Design review of an antibody Fv against Flavobacterium DNA topoisomerase IV

The target, Flavobacterium DNA topoisomerase IV (possibly one domain of it): MNYEITKNNKQLKKYFYFLTTVTLVSCYNQERSCKDFKTGKFTSETTVEGKKFTSAFERNDSIQIENYNAVIDTFSIRWINDCEYILENVKPKNRNEKKAVHVKILNTKDLKYNFEYSFVGDAKKQFGSVTKQE

The starting Fv, with its heavy (H:) and light (L:) chains each numbered sequentially: VH: EVQLEESGPELVRPGTSVKISCKASGYTFTRYAIGWVKQRPGHGFEWIGDIVPILDLATNNEKFRGKAILTADTSSSTAYMQLSSLTSEDSAVYFCARFSNDAPALVYWGQGTSVTVSS VL: DIVLTQAAFSNPVTLGASASISCRSSKSVDDDDPYNSLYWYLQKPGQSPQLLIYQISNRASGAPDRFSGSGSGTDFTLRISRVEAEDVGVYYCAQRSPQSWTFGGGTKLEIK

Predicted structure:
Amino acid sequence: MNYEITKNNKQLKKYFYFLTTVTLVSCYNQERSCKDFKTGKFTSETTVEGKKFTSAFERNDSIQIENYNAVIDTFSIRWINDCEYILENVKPKNRNEKKAVHVKILNTKDLKYNFEYSFVGDAKKQFGSVTKQE
Amino acid sequence: EVQLEESGPELVRPGTSVKISCKASGYTFTRYAIGWVKQRPGHGFEWIGDIVPILDLATNNEKFRGKAILTADTSSSTAYMQLSSLTSEDSAVYFCARFSNDAPALVYWGQGTSVTVSS
Amino acid sequence: DIVLTQAAFSNPVTLGASASISCRSSKSVDDDDPYNSLYWYLQKPGQSPQLLIYQISNRASGAPDRFSGSGSGTDFTLRISRVEAEDVGVYYCAQRSPQSWTFGGGTKLEIK
């Protein structure tokens, strides 16, 4: 009788831990809210080789106008899916600016998303964050 | 032809404010940033900050935070700089200049506005 | 913060001779970054500054072809071949960095 009760308590602890783990996994898999970032005014921060770069931009369904250090560039924007988009400089000034930029939103929280980007044809990935302005 | 026309000379008292205008013509005003630069004998040029009209975004040199307020009026194609709490250290020539996206640099300069702060 | 050092005066030059103006930066210029680079401006007497050289060695539109820029790291030179009377003025180097501009103290070109 005591052996059966003790055995059952060990099984109940296993089920409780399993249920807790499943619940945590479900919360961790919250949907990215990428659609909230399709349009509006934003700031971004990227880090390249230990240095931080900040910019501000405004985005609509086809264009992103970006300021970096008082230089204004216009990009066409095309969404591949809800969370990935391509930027192309509308008036590139050199060969590097002709390269399209592929951006993948990795996660979203409130008014912020974290992203990776790469130049199309280049395997090197860079990372940054975007904050939507209210 | 890109042109920036600044407002005329200012003679002002300490502790007051002054607002300098920079009227732009010959280009699409909202598509380029305007920078502001201070020149005093013996101190060379000091960058004050930039205004990006299309984004309504001002960025100031930290030394001028609280001293200079940068604004733009897209309907009149005019940038403004307001200097507050004036002292003799603010006596200078103030330039507005438009950025070139190609350089990138300050390329088209206004004629300068002389501000004299005297008691 | 970046400090750009220039001599206040050039050696006086004869019309038609060459002149060189030096600029030393306290922070290295990044050749690959157009937003961390070095520029040269001329301010003629009674005038606003004009851009002569951008990104170390590129001649600005409207700058005469007798102006050239060179240098790397922390040491930069503006060279003027065949100096003309209208070249009189103060030459400033300027360094762009993220969200900032720094100007040198200027070098006055004198013709003798």
């Amino acid at each position: 009788m005591n052996y059966e009760i003790t055995k059952n308590n060990k099984q109940l602890k296993k089920y409780f831990y399993f249920l807790t783990t499943v619940t945590l996994v479900s919360c961790y898999n919250q949907e990215r809210s990428c659609k909230d970032f399709k349009t509006g005014k934003f700031t971004s921060e990227t880090t390249v080789e230990g240095k931080k770069f900040t910019s501000a931009f405004e985005r609509n369904d086809s264009i992103q106008i970006e300021n970096y250090n008082a230089v204004i560039d216009t990009f066409s924007i095309r969404w591949i899916n809800d969370c990935e988009y391509i930027l192309e400089n509308v008036k590139p000034k050199n060969r590097n600016e002709k390269k399209a930029v592929h951006v993948k939103i990795l996660n979203t929280k409130d008014l912020k998303y974290n992203f990776e980007y790469s130049f199309v044809g280049d395997a090197k990935k860079q990372f940054g964050s975007v904050t939507k302005q209210e | 032809e890109v042109q920036l026309e600044e407002s005329g000379p200012e003679l002002v008292r300490p502790g007051t404010s002054v607002k300098i205008s920079c009227k732009a013509s010959g280009y699409t005003f909202t598509r380029y940033a305007i920078g502001w630069v201070k020149q005093r004998p013996g101190h060379g040029f000091e960058w004050i900050g930039d205004i990006v009209p299309i984004l309504d975004l001002a960025t100031n040199n930290e030394k001028f935070r609280g001293k200079a307020i940068l604004t733009a009026d897209t309907s009149s194609s005019t940038a403004y700089m307001q200097l507050s709490s004036l002292t003799s250290e603010d006596s200078a020539v103030y330039f507005c200049a438009r950025f070139s996206n190609d350089a990138p640099a300050l390329v088209y300069w206004g004629q300068g506005t002389s501000v004299t702060v005297s008691s | 913060d970046i400090v750009l050092t220039q001599a206040a005066f050039s050696n006086p030059v004869t019309l038609g001779a060459s002149a060189s103006i030096s600029c030393r930066s306290s922070k290295s210029v990044d050749d690959d970054d157009p937003y961390n680079s070095l520029y040269w401006y001329l301010q003629k007497p009674g005038q606003s500054p004009q851009l002569l050289i951008y990104q170390i060695s590129n001649r600005a539109s409207g700058a005469p072809d007798r102006f050239s820029g060179s240098g790397s790291g922390t040491d930069f030179t503006l060279r003027i071949s065949r100096v003309e009377a209208e070249d009189v003025g103060v030459y400033y180097c300027a360094q762009r960095s993220p969200q900032s501009w720094t100007f040198g103290g200027g070098t006055k070109l004198e013709i003798k």

Every structure described here, and every gain, loss or lack of effect, was estimated by computation rather than measured.

1. The first mutant carried H:T30G/Y32D in CDR-H1, where H:Thr30 and H:Tyr32 had only grazed target Ile72. It ranked far lower than the starting design, which remained the running best. No reliable placement on the target emerged, so there were no new contacts to examine. Adding a flexible glycine and trading an aromatic ring for a charge may have unsettled the loop, though the two effects could not be separated.

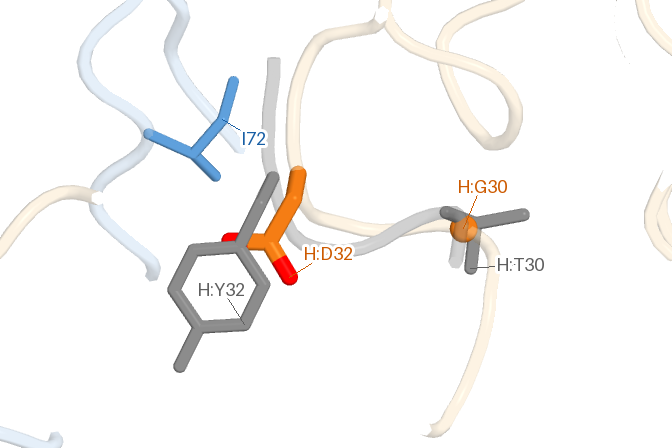
H:T30G/Y32D beside target Ile72, with old side chains in gray, new ones in orange and the target in blue. In every panel, a dashed line is a polar contact in that particular model; a bond that most other predictions lack is treated as absent in the text.

2. H:V52I added a carbon to a CDR-H2 valine that rested against target Asn67 and Ile72. The modelled interaction was essentially unchanged, and the starting design was kept. H:Ile52 met the same residues, suggesting that the site accepted a slightly larger β-branched hydrophobic side chain but gained nothing from it.

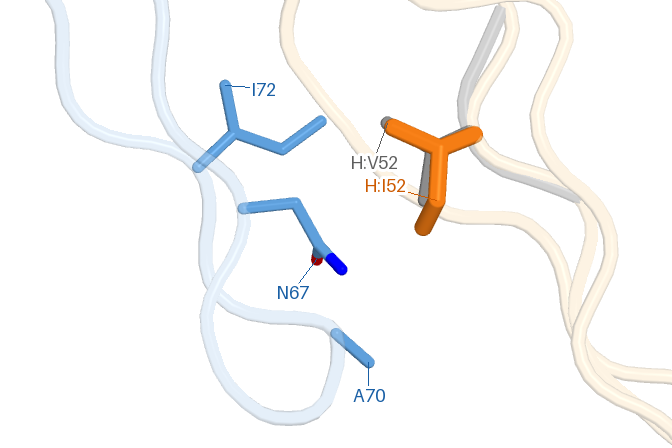
H:V52I with target Asn67, Ala70 and Ile72, the old binder superimposed on the new pose.

3. H:V52L put leucine in place of the same valine, next to target Asn67 and Ile72. This was a much poorer predicted binder than the starting design and was dropped. The complex could not be modelled with confidence. Since isoleucine had been tolerated at the same size, shape was the likely problem: leucine branches farther from the backbone and may have put its bulk where there was no room.

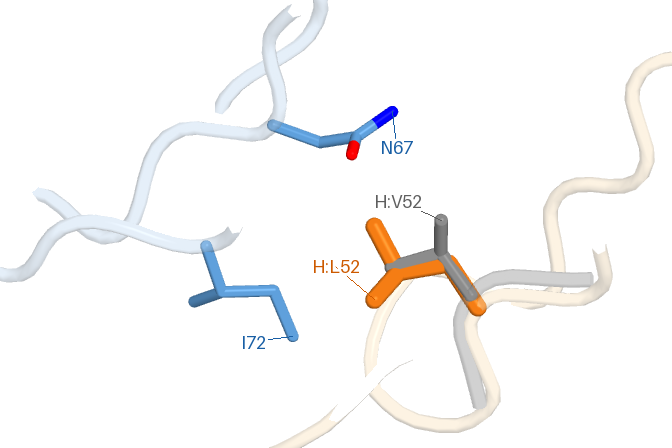
H:V52L with target Asn67 and Ile72.

4. H:P104I replaced a CDR-H3 proline that lay against target Val71. The modelled interaction got stronger, and this mutant became the running best. H:Ile104 kept the contact with target Val71, which H:Phe99 now reached as well. Better hydrophobic packing was one possible reason, and release of the loop from proline's backbone constraint was another.

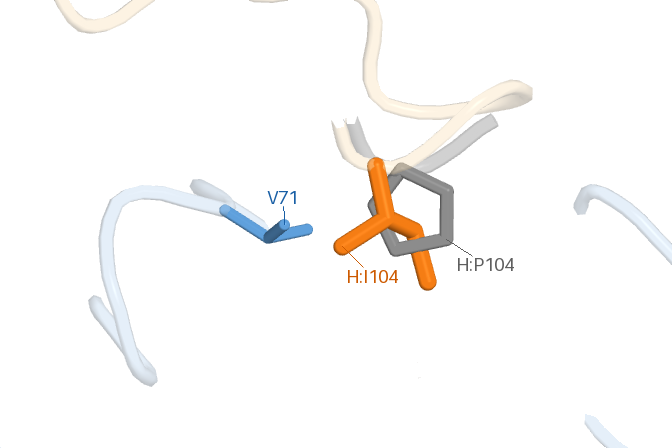
H:P104I with target Val71.

5. H:I54M/N101S changed two loops at once. In CDR-H2, H:Ile54 had touched target Ile65; in CDR-H3, H:Asn101 had sat against target Val71 and hydrogen-bonded to the backbone of target Ile72. The mutant ranked below the running best and was not kept. H:Met54 still reached target Ile65 and H:Ser101 retained the hydrogen bond, but neither H:Ser101 nor H:Phe99 packed against target Val71. That loss may have been the cost, although the methionine could also have contributed.

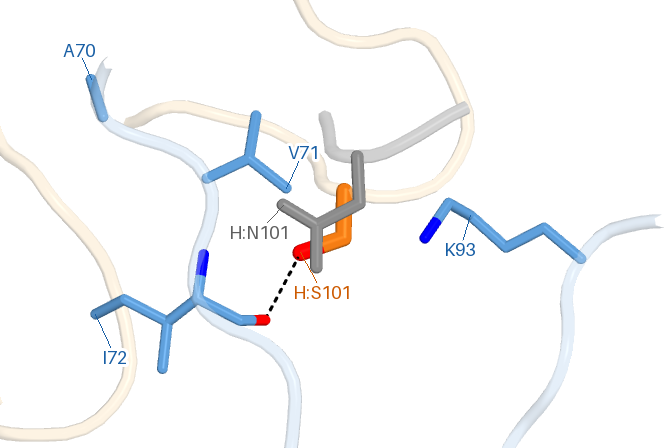
H:N101S with target Ala70, Val71, Ile72 and Lys93.

6. H:A103I enlarged a CDR-H3 alanine that had no consistent contact with the target. The modelled interaction weakened, so alanine stayed. H:Ile103 found no steady partner either, and H:Asn101 gained packing against target Ile72. The contacts did not explain the decline.

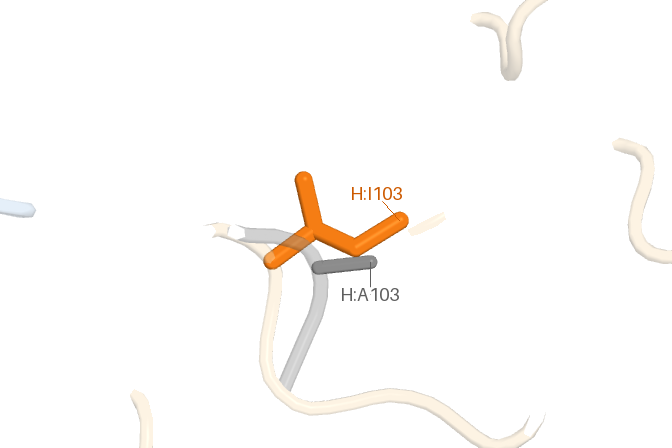
H:A103I, with the old binder superimposed on the new pose and no target residue near enough to draw.

7. L:P98D placed an acidic residue in CDR-L3, where proline had made only glancing contact with target Asn69. The mutant ranked about level with the running best and was not carried forward. L:Asp98 made no lasting contact, although its neighbour L:Gln99 now packed against target Asn69. The short carboxylate apparently had no partner within reach.

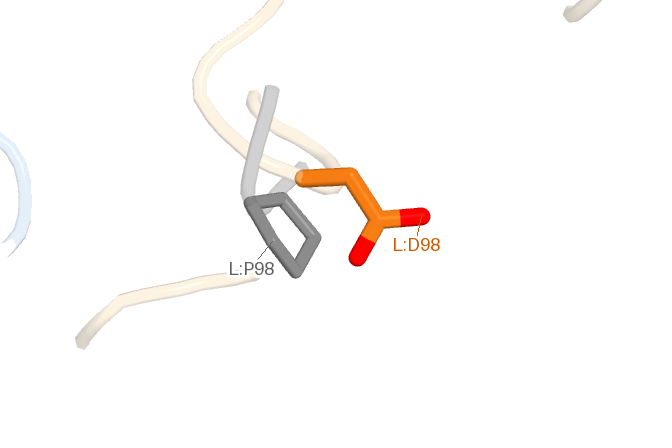
L:P98D, with the old binder overlaid on the new pose and no target residue close enough to show.

8. L:D30E lengthened a CDR-L1 aspartate that did not steadily engage the target. Predicted binding stayed much the same, and the running best stood. L:Glu30 formed no regular contact either, as might be expected of a change that preserved the charge at a position outside the main interface.

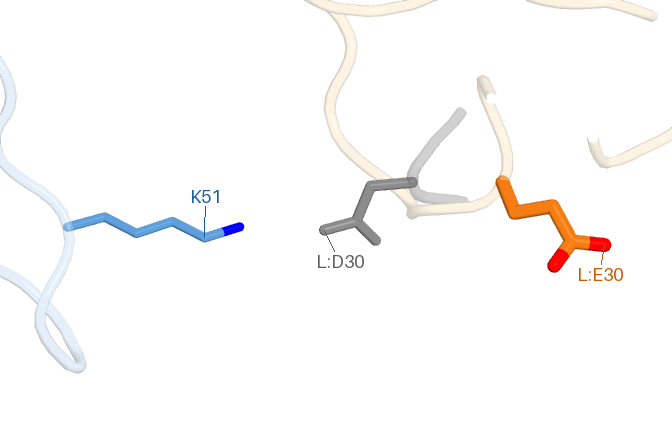
L:D30E with target Lys51.

9. H:I104A trimmed the isoleucine introduced in mutant 4, which lay against target Val71. The result was a better predicted binder and the new running best. H:Ala104 only brushed target Val71, and H:Phe99 lost its contact there, but H:Asn101 gained packing against target Ile72 and H:Asp102 against target Lys93. With alanine ahead of isoleucine, and isoleucine ahead of proline, covering target Val71 from this position seemed unimportant. More likely, a small residue free of proline's constraint let the rest of CDR-H3 settle onto the target.

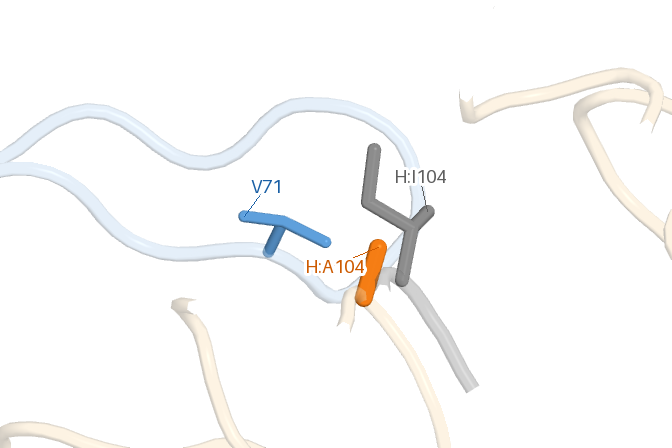
H:I104A with target Val71.

10. H:L57Y brought an aromatic ring to a CDR-H2 position where leucine had skimmed target Ala56 and Asn67. It ranked lower than the running best and was set aside. H:Tyr57 packed against target Ala56, H:Leu55 reached target Asn67, and L:Gln99 gained hydrogen bonds to target Thr54 and Asn69, while H:Asp102 lost target Lys93. These mostly added contacts offered no clear explanation for the result.

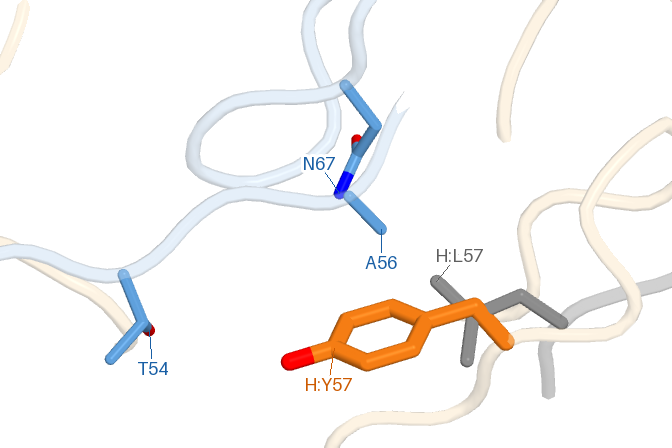
H:L57Y with target Thr54, Ala56 and Asn67.

11. H:N101M removed the amide of H:Asn101, a residue that lay against target Val71 and Ile72 and hydrogen-bonded to the latter's backbone. The modelled interaction became far weaker, and asparagine was retained. H:Met101 kept the packing but not the hydrogen bond. Elsewhere, H:Asp102 lost target Lys93, H:Leu55 exchanged target Ala56 for Asn67, and L:Arg96 gained contacts with target Asn69. The missing hydrogen bond was the likeliest cause, since covering a polar backbone group without giving it a partner is generally costly.

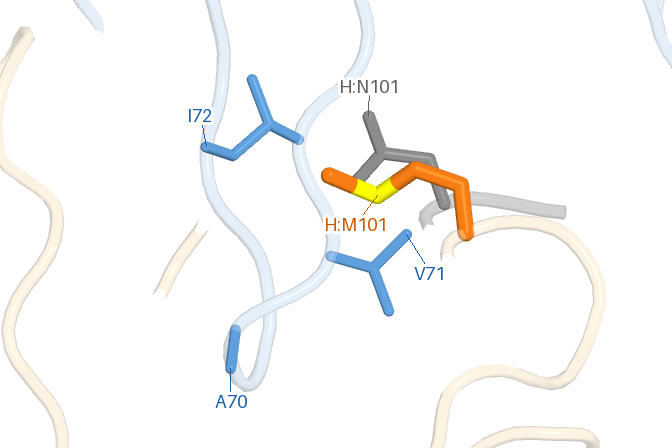
H:N101M with target Ala70, Val71 and Ile72.

12. H:V52T swapped a methyl for a hydroxyl on the valine that contacted target Asn67 and Ile72. This made a poorer predicted binder, and the running best was unchanged. H:Thr52 stayed against target Asn67 and hydrogen-bonded to it, but no longer packed against target Ile72. The polar bond apparently did not make up for the lost hydrophobic contact.

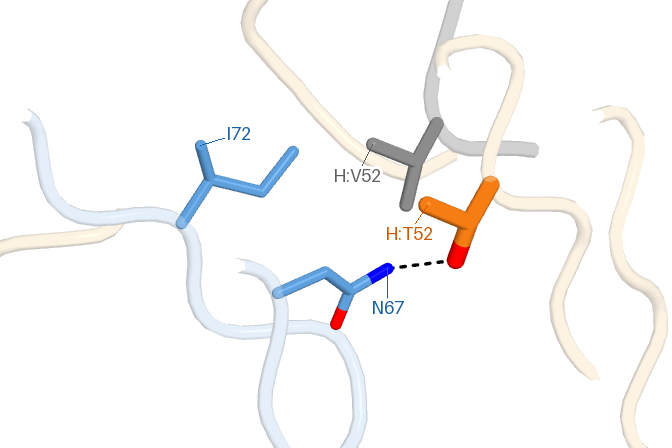
H:V52T with target Asn67 and Ile72.

13. H:N101D put a carboxylate on the residue that packed against target Val71 and Ile72 and bonded to the backbone of Ile72. The mutant ranked far below the running best and was discarded. H:Asp101 lacked the hydrogen bond and hardly reached target Ile72 and Lys93, and H:Asp102 lost its contact with that lysine. Aspartate has nearly asparagine's shape, but its charged side chain cannot donate a hydrogen bond. A need for a donor would also fit methionine losing the bond and serine keeping it.

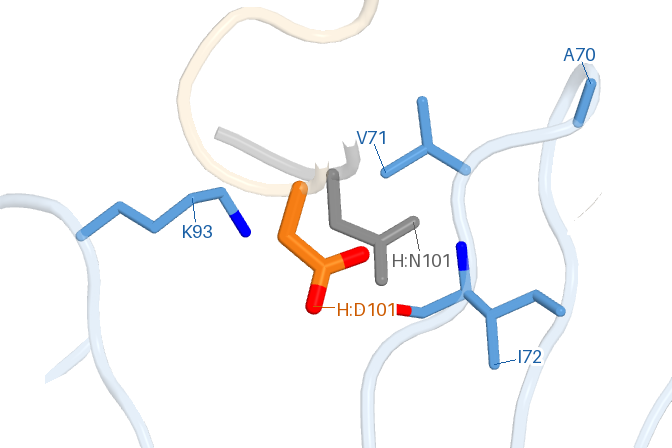
H:N101D with target Ala70, Val71, Ile72 and Lys93.

14. H:V52S/L:P98E altered both chains: H:Val52 had rested against target Asn67 and Ile72, and L:Pro98 had grazed target Asn69. The modelled interaction strengthened, and both changes entered the running best. The Fv shifted on the target. H:Ser52 hydrogen-bonded to target Asn67, while L:Glu98 formed a salt bridge with target Lys51 and hydrogen bonds to target Tyr68 and Asn69. H:Pro53 now covered target Ile72 and H:Ile54 met target Ala56 and Phe57, whereas H:Leu55 left target Phe57 and H:Asp102 left target Lys93. Glutamate may have reached partners that aspartate could not, and H:Pro53 may have supplied the packing that was missing with threonine at H:52. Neither change was tried alone, so the gain belonged to the pair.

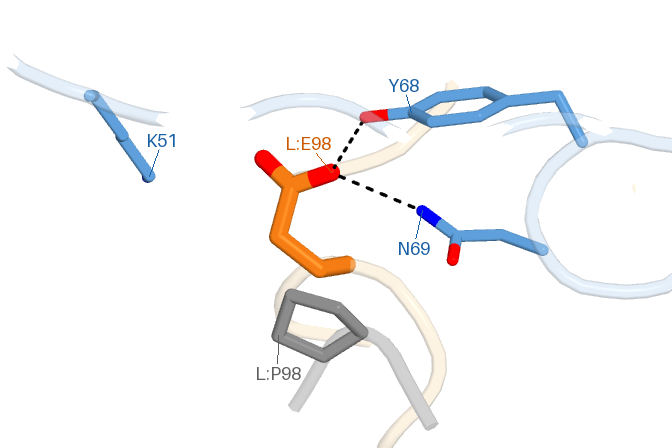
L:P98E with target Lys51, Tyr68 and Asn69.

15. L:L38P/E98D replaced a CDR-L1 leucine with no regular target contact and shortened the glutamate that engaged target Lys51, Tyr68 and Asn69. The mutant was a poorer predicted binder, and neither change was kept. L:Asp98 lost the salt bridge and hydrogen bonds, only brushing those residues and target Phe53. H:Ser52 gained packing against target Asn67, and H:Leu55 against target Phe42. Aspartate again looked too short, but the new proline could also have disturbed the light chain.

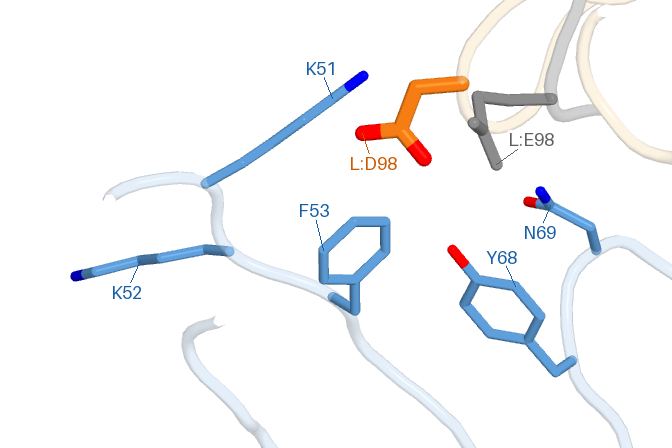
L:E98D with target Lys51, Lys52, Phe53, Tyr68 and Asn69.

16. H:L57Y was next made in the shifted complex, where H:Leu57 lightly touched target Asn67. The modelled interaction was weaker than that of the running best, so leucine remained. H:Tyr57 packed against target Ala56, H:Ser52 did so against target Asn67, and L:Gln99 hydrogen-bonded to target Asn69. However, H:Arg31 lost target Ile65, H:Asn101 lost its packing against target Ile72, and H:Asp102 lost a salt bridge with target Lys91. The larger ring may have made its local contact by nudging other loops out of position.

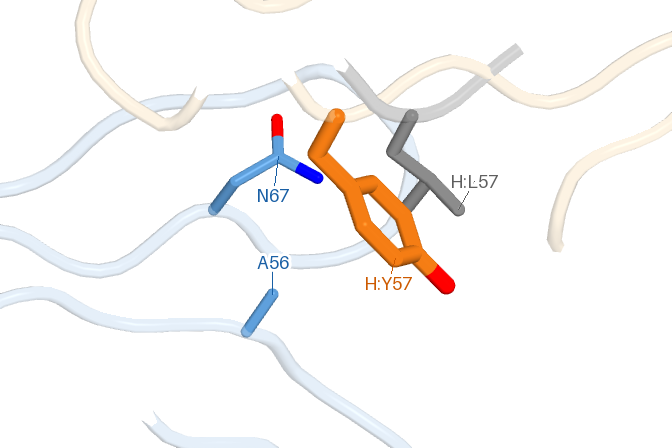
H:L57Y with target Ala56 and Asn67.

17. H:L57Y/F99Y replaced both the leucine that skimmed target Asn67 and a CDR-H3 phenylalanine that sat against target Ala70. It ranked lower, leaving the running best in place. H:Tyr57 met target Ala56, and H:Tyr99 kept target Ala70. H:Ser52 gained packing against target Asn67, but H:Pro53 left target Ile72, and H:Ile54 traded target Ala56 and Asn67 for Ile65. Disturbed CDR-H2 packing was a plausible cause. Because H:L57Y had ranked lower by itself, the effect of H:F99Y remained uncertain.

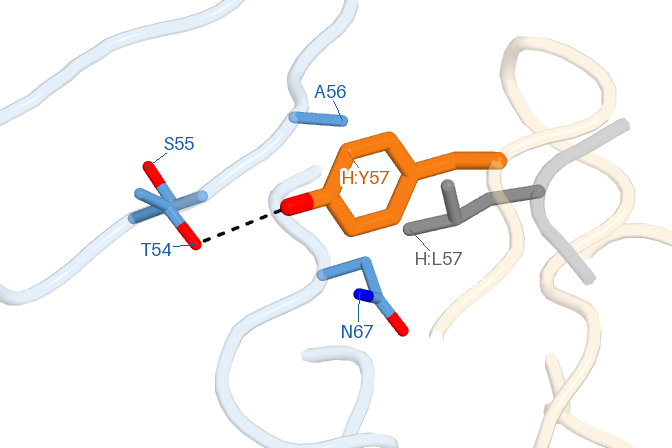
H:L57Y with target Thr54, Ser55, Ala56 and Asn67.

The best design overall was mutant 14, which differed from the start by H:V52S/P104A and L:P98E. It ranked far higher than the starting design, and its interface was predicted with confidence.

Its sequence was: VH: EVQLEESGPELVRPGTSVKISCKASGYTFTRYAIGWVKQRPGHGFEWIGDISPILDLATNNEKFRGKAILTADTSSSTAYMQLSSLTSEDSAVYFCARFSNDAAALVYWGQGTSVTVSS VL: DIVLTQAAFSNPVTLGASASISCRSSKSVDDDDPYNSLYWYLQKPGQSPQLLIYQISNRASGAPDRFSGSGSGTDFTLRISRVEAEDVGVYYCAQRSEQSWTFGGGTKLEIK

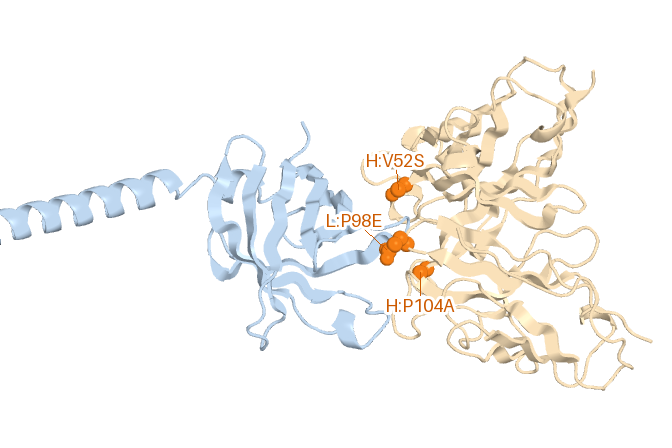
The whole final complex, with the target in pale blue, the binder in pale orange and the side chains that differ from the start as orange spheres.

The predictions favored a binder built around the target segment from Asn67 to Ile72. The clearest preference was for a neutral hydrogen-bond donor at H:101, where asparagine both met the backbone of target Ile72 and packed against target Val71 and Ile72. H:Ala33, H:Asp50 and H:Phe99 surrounded target Ala70, while L:Tyr35, L:Arg96 and L:Gln99 gathered around target Asn69. H:Pro53, H:Ile54 and H:Leu55 laid hydrophobic side chains across the target's strands, and H:Asp102 paired with target Lys91. None of these supporting positions was changed alone, so their roles rested on the modelled contacts.

Among the positions varied, the predictions favored a small alanine at H:104, and serine at H:52 together with a glutamate at L:98 long enough to reach target Lys51, Tyr68 and Asn69. Without that glutamate, valine or isoleucine suited H:52 better than threonine and far better than leucine. They argued against methionine or aspartate at H:101, tyrosine at H:57, isoleucine at H:103, and the combinations H:T30G/Y32D, H:I54M/N101S and L:L38P/E98D. Added bulk was seldom rewarded, even when it made new contacts; the better predicted binders kept the hydrogen bond to the target backbone and the hydrophobic cover beside it.